# Mutations at the interface between a nanobody and an ArsR/SmtB metalloregulator

The target, an ArsR/SmtB family transcription factor: MAAKQKSFNMERFFQALGDNTRLRLLNLMGDQELCVCYFVEILGQSQPKISRHLAYLRNAGIVTARRDGKWMHYRIVMPPNEGAAQVLQQMLQWFKEEKTMQADRAKLTKACCMPEKFGTLQGVPLPTPVNSFPILASR

The starting nanobody (VHH): EVQLVESGGGQVETGGSLRLSCQASGSVSDIKAIAWFRQRPGKEREFVATILFDDDSITYGSSVKGRFTISRDNAKSTVYLQMNSLKPEDTAVYYCYAPTLWSLSWGQGTQVTVSS

Structure prediction before any mutation:
Amino acid sequence: MAAKQKSFNMERFFQALGDNTRLRLLNLMGDQELCVCYFVEILGQSQPKISRHLAYLRNAGIVTARRDGKWMHYRIVMPPNEGAAQVLQQMLQWFKEEKTMQADRAKLTKACCMPEKFGTLQGVPLPTPVNSFPILASR
Amino acid sequence: EVQLVESGGGQVETGGSLRLSCQASGSVSDIKAIAWFRQRPGKEREFVATILFDDDSITYGSSVKGRFTISRDNAKSTVYLQMNSLKPEDTAVYYCYAPTLWSLSWGQGTQVTVSS
């Protein structure tokens, strides 16, 4: 009842984007939902560090978490502010030109297609497509 | 952008065989692999088989190894799943999956039903 809607915090939004690890997390999520295990495997950083960055993104309203038993899944959510949503969509398009972002996406593709070669990913749920940005999906 | 269409599903008796096809169209040069997954009733999708396009290396899920064979035609836009010695537990919707660098492409699925 109280505080059903929160005002969008522009400063927190841009602060959340000002970190290389958080940009790589957003690049890996793209239009899909991922278990935190994929971020750890692909970025090679500790799970506590990855989780702290994901919490920062969640508190900024850019990602949401879903618990599935022992697994936590994350996906990008459209910010309620239209300008912020457009910035995020354009940023994800920009990532397609960046070599580091391309390399991260290539590792994700391999992990999804070859689960036996990644012992730490055995039994982990596959990434699932989500429609985080439906307006741009057909372009 | 890649579109995938599965075909070849149907109903067979235990011990029978079926051959599934996955036809890729659109930006097929962007495809790095085609994989088959299946979803049994009430279960999550599970891995069946993968073929990599760069060297044609192949991987099978443990539940189907020795019974299923994945292959690719000379045109390299169609991938097949030959399913032999079928069992009732192979009953599922079979999906082909082709990730590109920036997107996920799933087919709509083809039903395979194996009766006792």
């Amino acid at each position: 009842m109280a505080a059903k809607q929160k005002s969008f915090n522009m400063e927190r939004f841009f602060q959340a984007l000002g970190d290389n690890t958080r940009l790589r997390l957003l690049n890996l999520m793209g239009d899909q939902e991922l278990c935190v295990c994929y971020f750890v495997e692909i970025l090679g950083q500790s799970q506590p560090k990855i989780s702290r960055h994901l919490a920062y993104l969640r508190n900024a309203g850019i990602v949401t978490a879903r618990r599935d038993g022992k697994w936590m899944h994350y996906r990008i959510v459209m910010p309620p502010n239209e300008g912020a949503a457009q910035v995020l969509q354009q940023m994800l398009q920009w990532f397609k030109e960046e070599k580091t972002m391309q390399a991260d996406r290539a590792k994700l593709t391999k992990a999804c297609c070859m689960p036996e070669k990644f012992g730490t990913l055995q039994g982990v749920p596959l990434p699932t497509p989500v429609n985080s940005f439906p307006i741009l999906a057909s372009r | 952008e890649v579109q995938l269409v599965e075909s070849g599903g149907g109903q067979v008796e235990t011990g029978g065989s079926l051959r599934l096809s996955c036809q890729a169209s659109g930006s097929v040069s962007d495809i790095k692999a085609i994989a088959w997954f299946r979803q049994r009733p009430g279960k999550e999708r599970e891995f069946v088989a993968t073929i990599l396009f760069d060297d044609d290396s192949i991987t099978y899920g443990s539940s189907v190894k020795g019974r299923f064979t994945i292959s690719r035609d000379n045109a390299k836009s169609t991938v097949y799943l030959q399913m032999n010695s079928l069992k009732p537990e192979d009953t599922a919707v079979y999906y082909c999956y082709a990730p590109t660098l920036w997107s996920l492409s799933w087919g709509q699925g083809t039903q395979v039903t194996v009766s006792s």

The site comprised a helical stretch of the target, roughly Phe95 to Cys113, and loop residues including Gln32, Met114 to Glu116, and Leu126 to Pro129. Both chains are numbered sequentially, without an antibody scheme, and all mutations were in the binder. Every structure and outcome came from computation, with nothing measured experimentally. Each variant was made from and compared with the reference, the best design up to that point.

## Threonine 50 to tyrosine, leucine 104 to isoleucine

Thr50 in CDR2 hydrogen-bonded to the backbone of target Cys113, while Leu104 in CDR3 touched target Gln32 and Pro129. With both mutations, predicted binding fell sharply. No reliable pose emerged; tyrosine may have been too bulky, but neither mutation was tested alone.

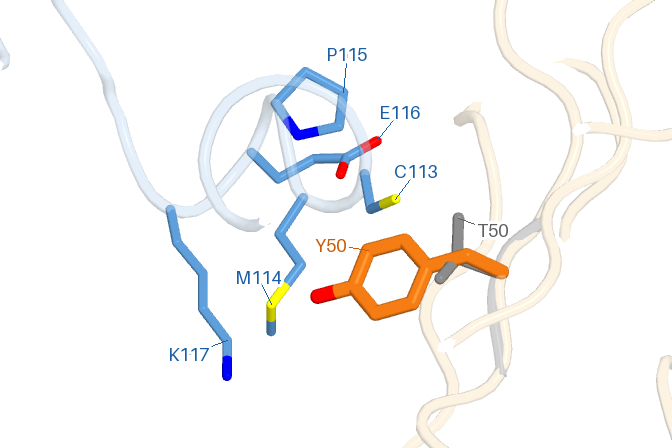
Threonine 50 (gray) to tyrosine (orange), overlaid on the earlier pose, with target Cys113 to Lys117 (blue). In every panel, a dashed line is a polar contact in that particular model; a bond that most other predictions lack is treated as absent in the text.

## Leucine 52 to threonine

Leu52 in CDR2 rested against target Met114. The variant was predicted to perform on par with the reference and was not retained. Threonine still reached Met114, apparently preserving leucine's contribution.

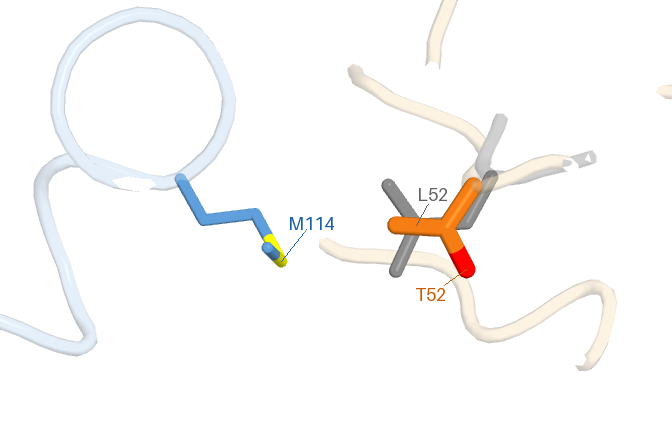
Leucine 52 to threonine, with target Met114.

## Threonine 100 to aspartate

Thr100 in CDR3 hydrogen-bonded through its backbone to target Thr109. The variant's modelled hold was far looser. It could not be placed reliably, so no contacts explained the loss; aspartate may have disturbed the loop's conformation.

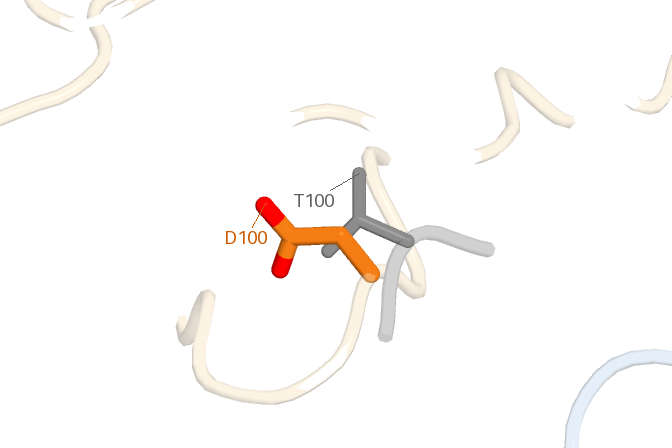
Threonine 100 to aspartate, with no target residue near enough to draw.

## Serine 103 to glutamate

Ser103 in CDR3 only grazed target Arg105. Predicted binding was essentially unchanged, and serine stayed. Glutamate also just brushed Arg105, apparently forming no useful salt bridge, while binder Leu104 lost contact with target Pro129.

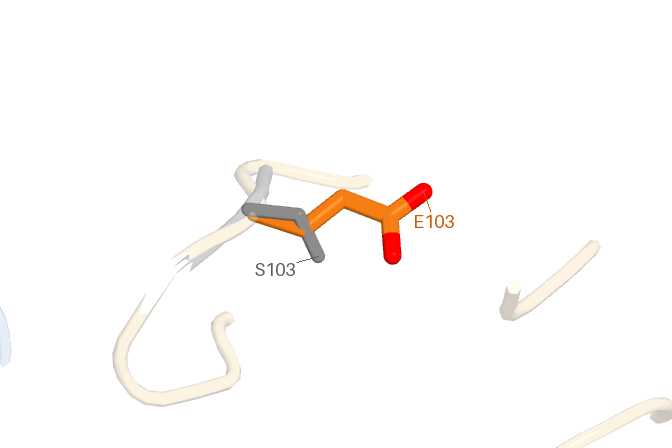
Serine 103 to glutamate, shown without target residues.

## Leucine 52 to phenylalanine

Leu52 touched only Met114 of the target. With phenylalanine there, predicted binding rose, and the variant became the reference. The ring spanned target Lys110, Cys113 and Met114, probably burying more nonpolar surface. Elsewhere, binder Ser62 gained a backbone hydrogen bond to target Glu116, and binder Ala33 eased away from Cys113.

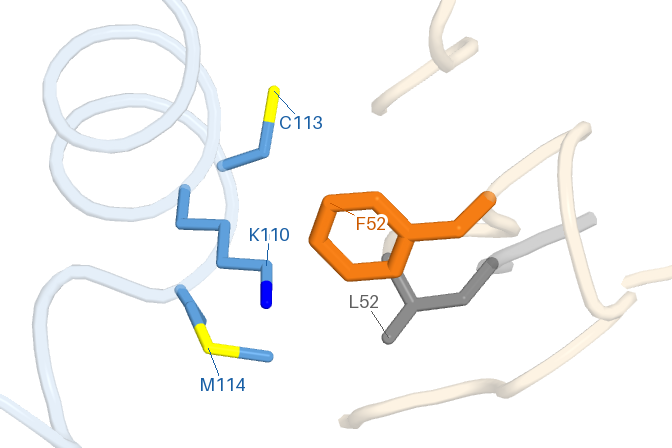
Leucine 52 to phenylalanine, with target Lys110, Cys113 and Met114.

## Threonine 50 to asparagine

Thr50 both lay against target Cys113 and bonded to its backbone. The variant was predicted to perform far worse than the reference. Asparagine kept the bond but lost the packing, suggesting that threonine's compact, methyl-bearing shape mattered. The Ser62 bond also disappeared, although binder Ala33 and Thr100 regained contacts.

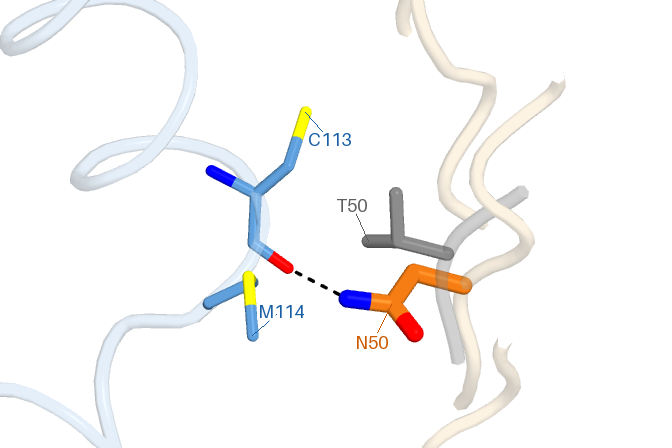
Threonine 50 to asparagine, with target Cys113 and Met114.

## Tryptophan 102 to tyrosine

Trp102 in CDR3 lay across target Lys96, Gln102 and Arg105, its backbone bonded to Arg105. The variant's computed hold was looser. Tyrosine retained only Lys96, and binder Leu101 lost Gln102. The smaller ring probably could not cover these long side chains.

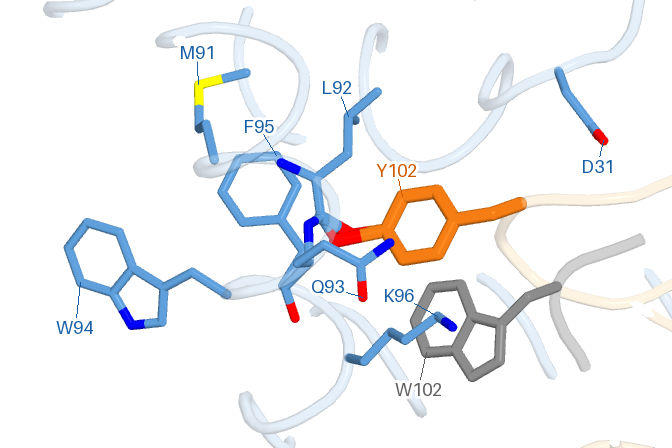
Tryptophan 102 to tyrosine, with target Asp31 and Met91 to Lys96.

## Phenylalanine 52 to tyrosine

Phe52 contacted target Lys110, Cys113 and Met114. Predicted binding was severely impaired in the variant. Tyrosine kept Lys110 and Met114 but lost Cys113, perhaps because its hydroxyl was costly to bury and displaced the ring.

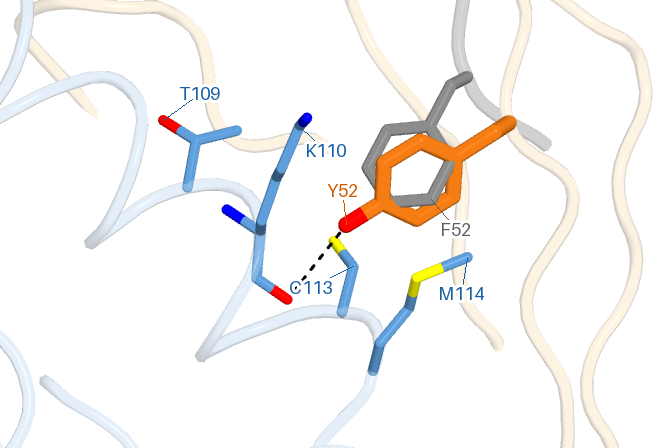
Phenylalanine 52 to tyrosine, with target Thr109, Lys110, Cys113 and Met114.

## Serine 103 to aspartate

Ser103 made marginal contact with target Arg105. With aspartate, predicted binding stayed about level, and the reference stood. The carboxylate lay near the similarly charged target Asp31, a repulsion perhaps softened by solvent at the interface edge.

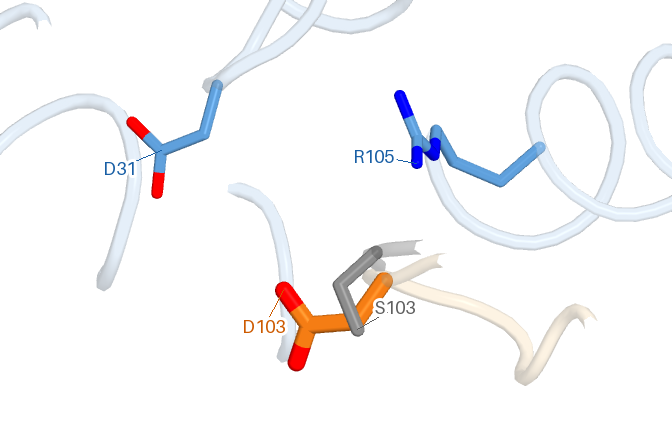
Serine 103 to aspartate, with target Asp31 and Arg105.

## Phenylalanine 52 to valine, leucine 104 to threonine

Phe52 covered target Lys110, Cys113 and Met114, while Leu104 now met target Pro127 and Pro129. The variant was predicted to perform far worse. Valine reached only Met114, and threonine merely skimmed target Gln32. Lost hydrophobic contact at either position, or both, could have been responsible.

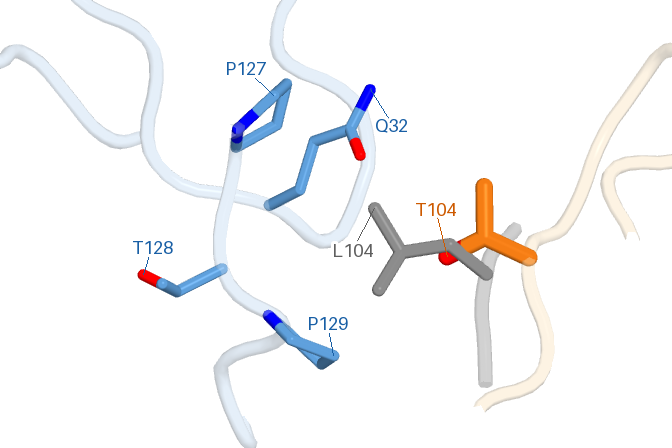
Leucine 104 to threonine, with target Gln32 and Pro127 to Pro129.

## Tryptophan 102 to glutamate

Trp102 contacted target Gln102 and the basic Lys96 and Arg105. The variant's modelled hold was far looser. No dependable pose was found, suggesting that complementary charge could not replace a broad aromatic surface.

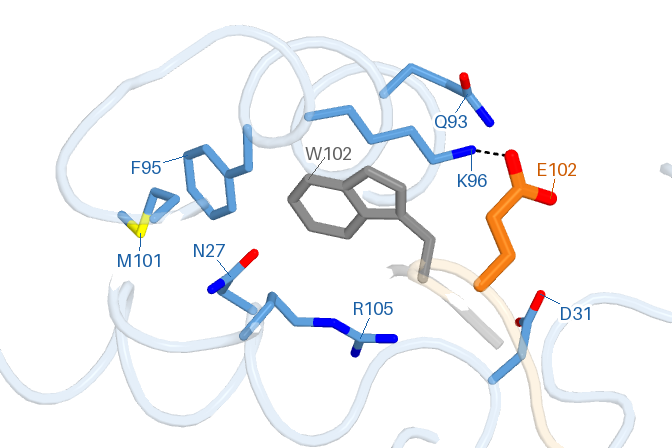
Tryptophan 102 to glutamate, with target residues including Lys96, Met101 and Arg105.

## Leucine 104 to phenylalanine

Leu104 sat against target Pro127 and Pro129. Predicted binding improved, and this variant, which also carried Phe52, became the reference. Phe104 contacted target Gln32, Thr128 and Pro129, plausibly benefiting from the favorable packing of aromatic rings against proline.

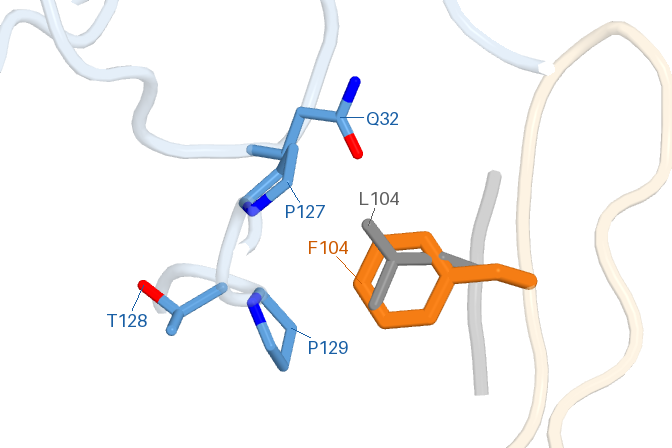
Leucine 104 to phenylalanine, with target Gln32 and Pro127 to Pro129.

## Alanine 33 to phenylalanine

Ala33 in CDR1 scarcely reached target Cys113. With phenylalanine, predicted binding dropped steeply. The nanobody adopted a different pose, with Phe33 against target Phe14 and Val87, suggesting that the existing interface lacked room for the ring.

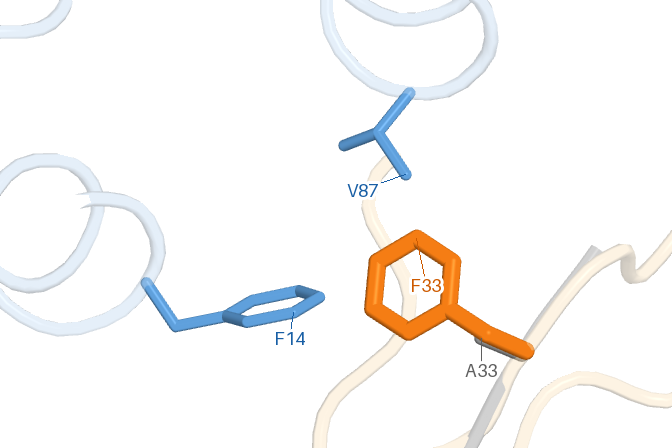
Alanine 33 to phenylalanine, with target Phe14 and Val87 and the earlier binder overlaid on the new pose.

## Tyrosine 97 to asparagine

Tyr97 in CDR3 pressed against target Cys112 and Cys113. The variant was predicted to perform worse than the reference. Asparagine hardly reached Cys113 and was probably too short and polar to cover the cysteines, although binder Phe104 gained contact with Cys112.

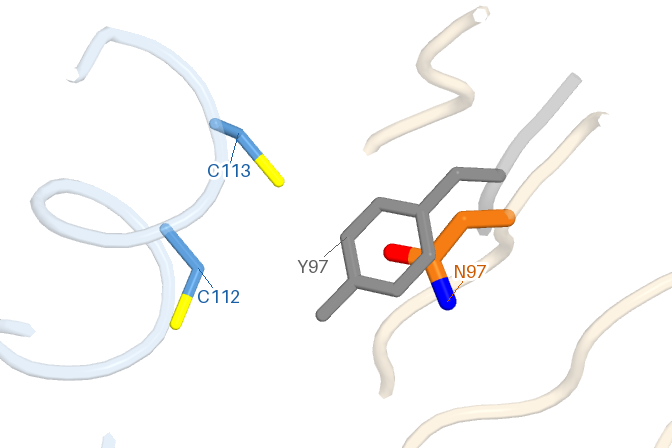
Tyrosine 97 to asparagine, with target Cys112 and Cys113.

## Tryptophan 102 to threonine

In this reference, Trp102 touched target Lys96, Met101, Gln102 and Arg105. The variant's computed hold was much looser. Threonine kept only Lys96, the backbone bond to Arg105 vanished, and binder Leu101 lost target Ala106. This again suggested a need for tryptophan's breadth.

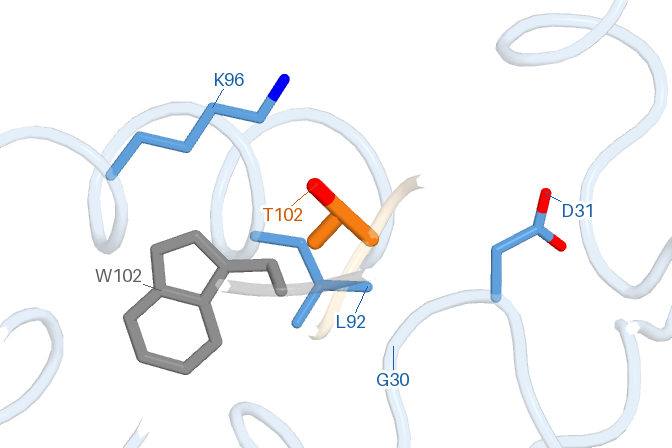
Tryptophan 102 to threonine, with target Gly30, Asp31, Leu92 and Lys96 and the earlier binder overlaid on the new pose.

## Alanine 33 to phenylalanine, proline 99 to glycine

Ala33 grazed target Cys113, while Pro99 in CDR3 rested on target Thr109 and Cys113. Predicted binding improved, and the variant became the reference.

Phe33 now covered target Thr109, Cys112 and Cys113, whereas Gly99 made no persistent contact. Binder Tyr97 gained packing against target Leu126 and a hydrogen bond to the Pro127 backbone, although the Ser62 bond was lost. Since Phe33 alone had been strongly disfavored, removing proline probably made room for the ring. Glycine was never tested alone, so its own contribution remained unknown.

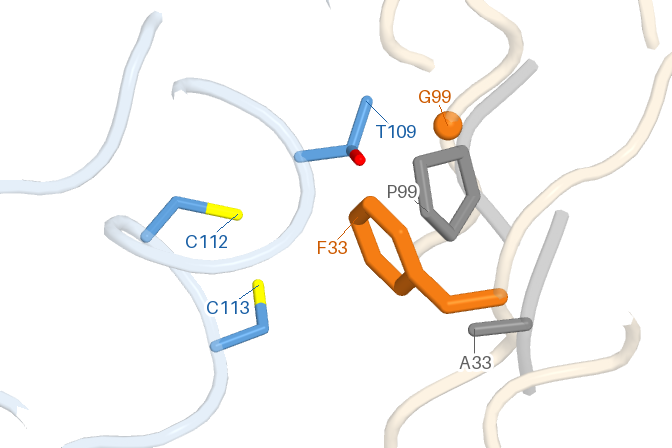
Alanine 33 to phenylalanine and proline 99 to glycine, with target Thr109, Cys112 and Cys113.

## Phenylalanine 104 to leucine

Phe104 now contacted target Gln32, Leu108 and Pro127. When leucine was restored, predicted binding fell sharply. Leucine touched Gln32, Pro127 and Pro129 but missed Leu108, and binder Tyr97 lost target Leu126. The ring probably bridged the target's helix and loop more effectively.

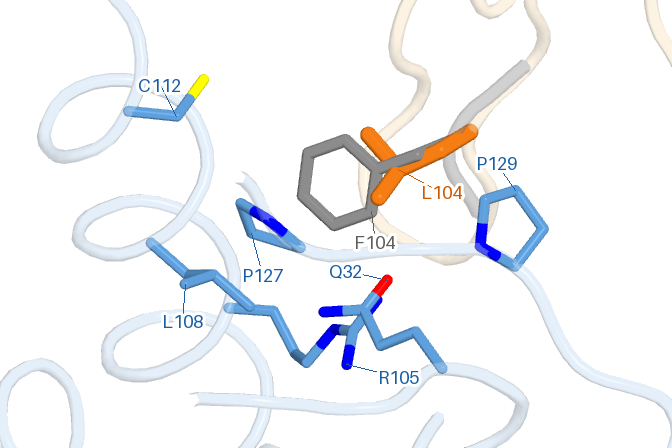
Phenylalanine 104 to leucine, with target residues including Gln32, Leu108, Pro127 and Pro129.

## The final design

The best design combined alanine 33 to phenylalanine, leucine 52 to phenylalanine, proline 99 to glycine and leucine 104 to phenylalanine. It was predicted to bind far better than the starting nanobody, with a confidently modelled interface.

Its sequence: EVQLVESGGGQVETGGSLRLSCQASGSVSDIKFIAWFRQRPGKEREFVATIFFDDDSITYGSSVKGRFTISRDNAKSTVYLQMNSLKPEDTAVYYCYAGTLWSFSWGQGTQVTVSS

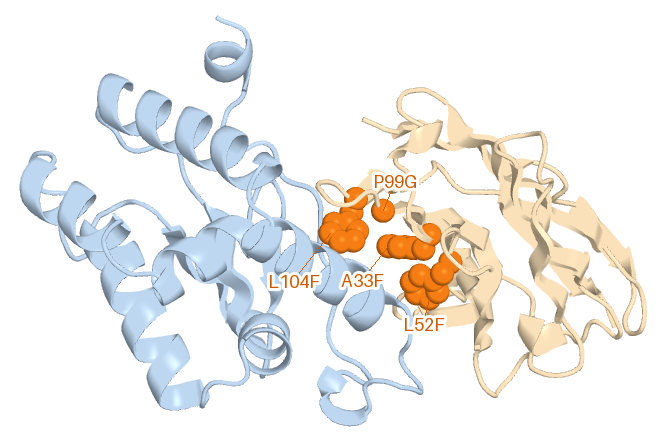
The final complex, with the target pale blue, the binder pale orange and the mutated side chains as orange spheres.

## What the predictions favored

The predictions favored aromatic cover around target Cys112, Cys113 and Met114, supplied by binder Phe52, Tyr97 and Phe33, the last only alongside Gly99. Threonine suited position 50, bonding to the Cys113 backbone. In CDR3, tryptophan was preferred at 102, where it joined Leu101 against target Gln102 and Arg105, and phenylalanine at 104, between target Leu108 and Pro127. The binder's framework residues Phe37 and Trp106 met target Leu126, and Phe47 met Pro115, but these, like Leu101, were never varied.

The changes to avoid were smaller side chains at 97, 102 and 104, tyrosine at 52, asparagine at 50, aspartate at 100, and phenylalanine at 33 while Pro99 remained. Position 103 tolerated acidic residues without benefit. Overall, the predicted gains came with nonpolar rings placed where they appeared to have room to pack.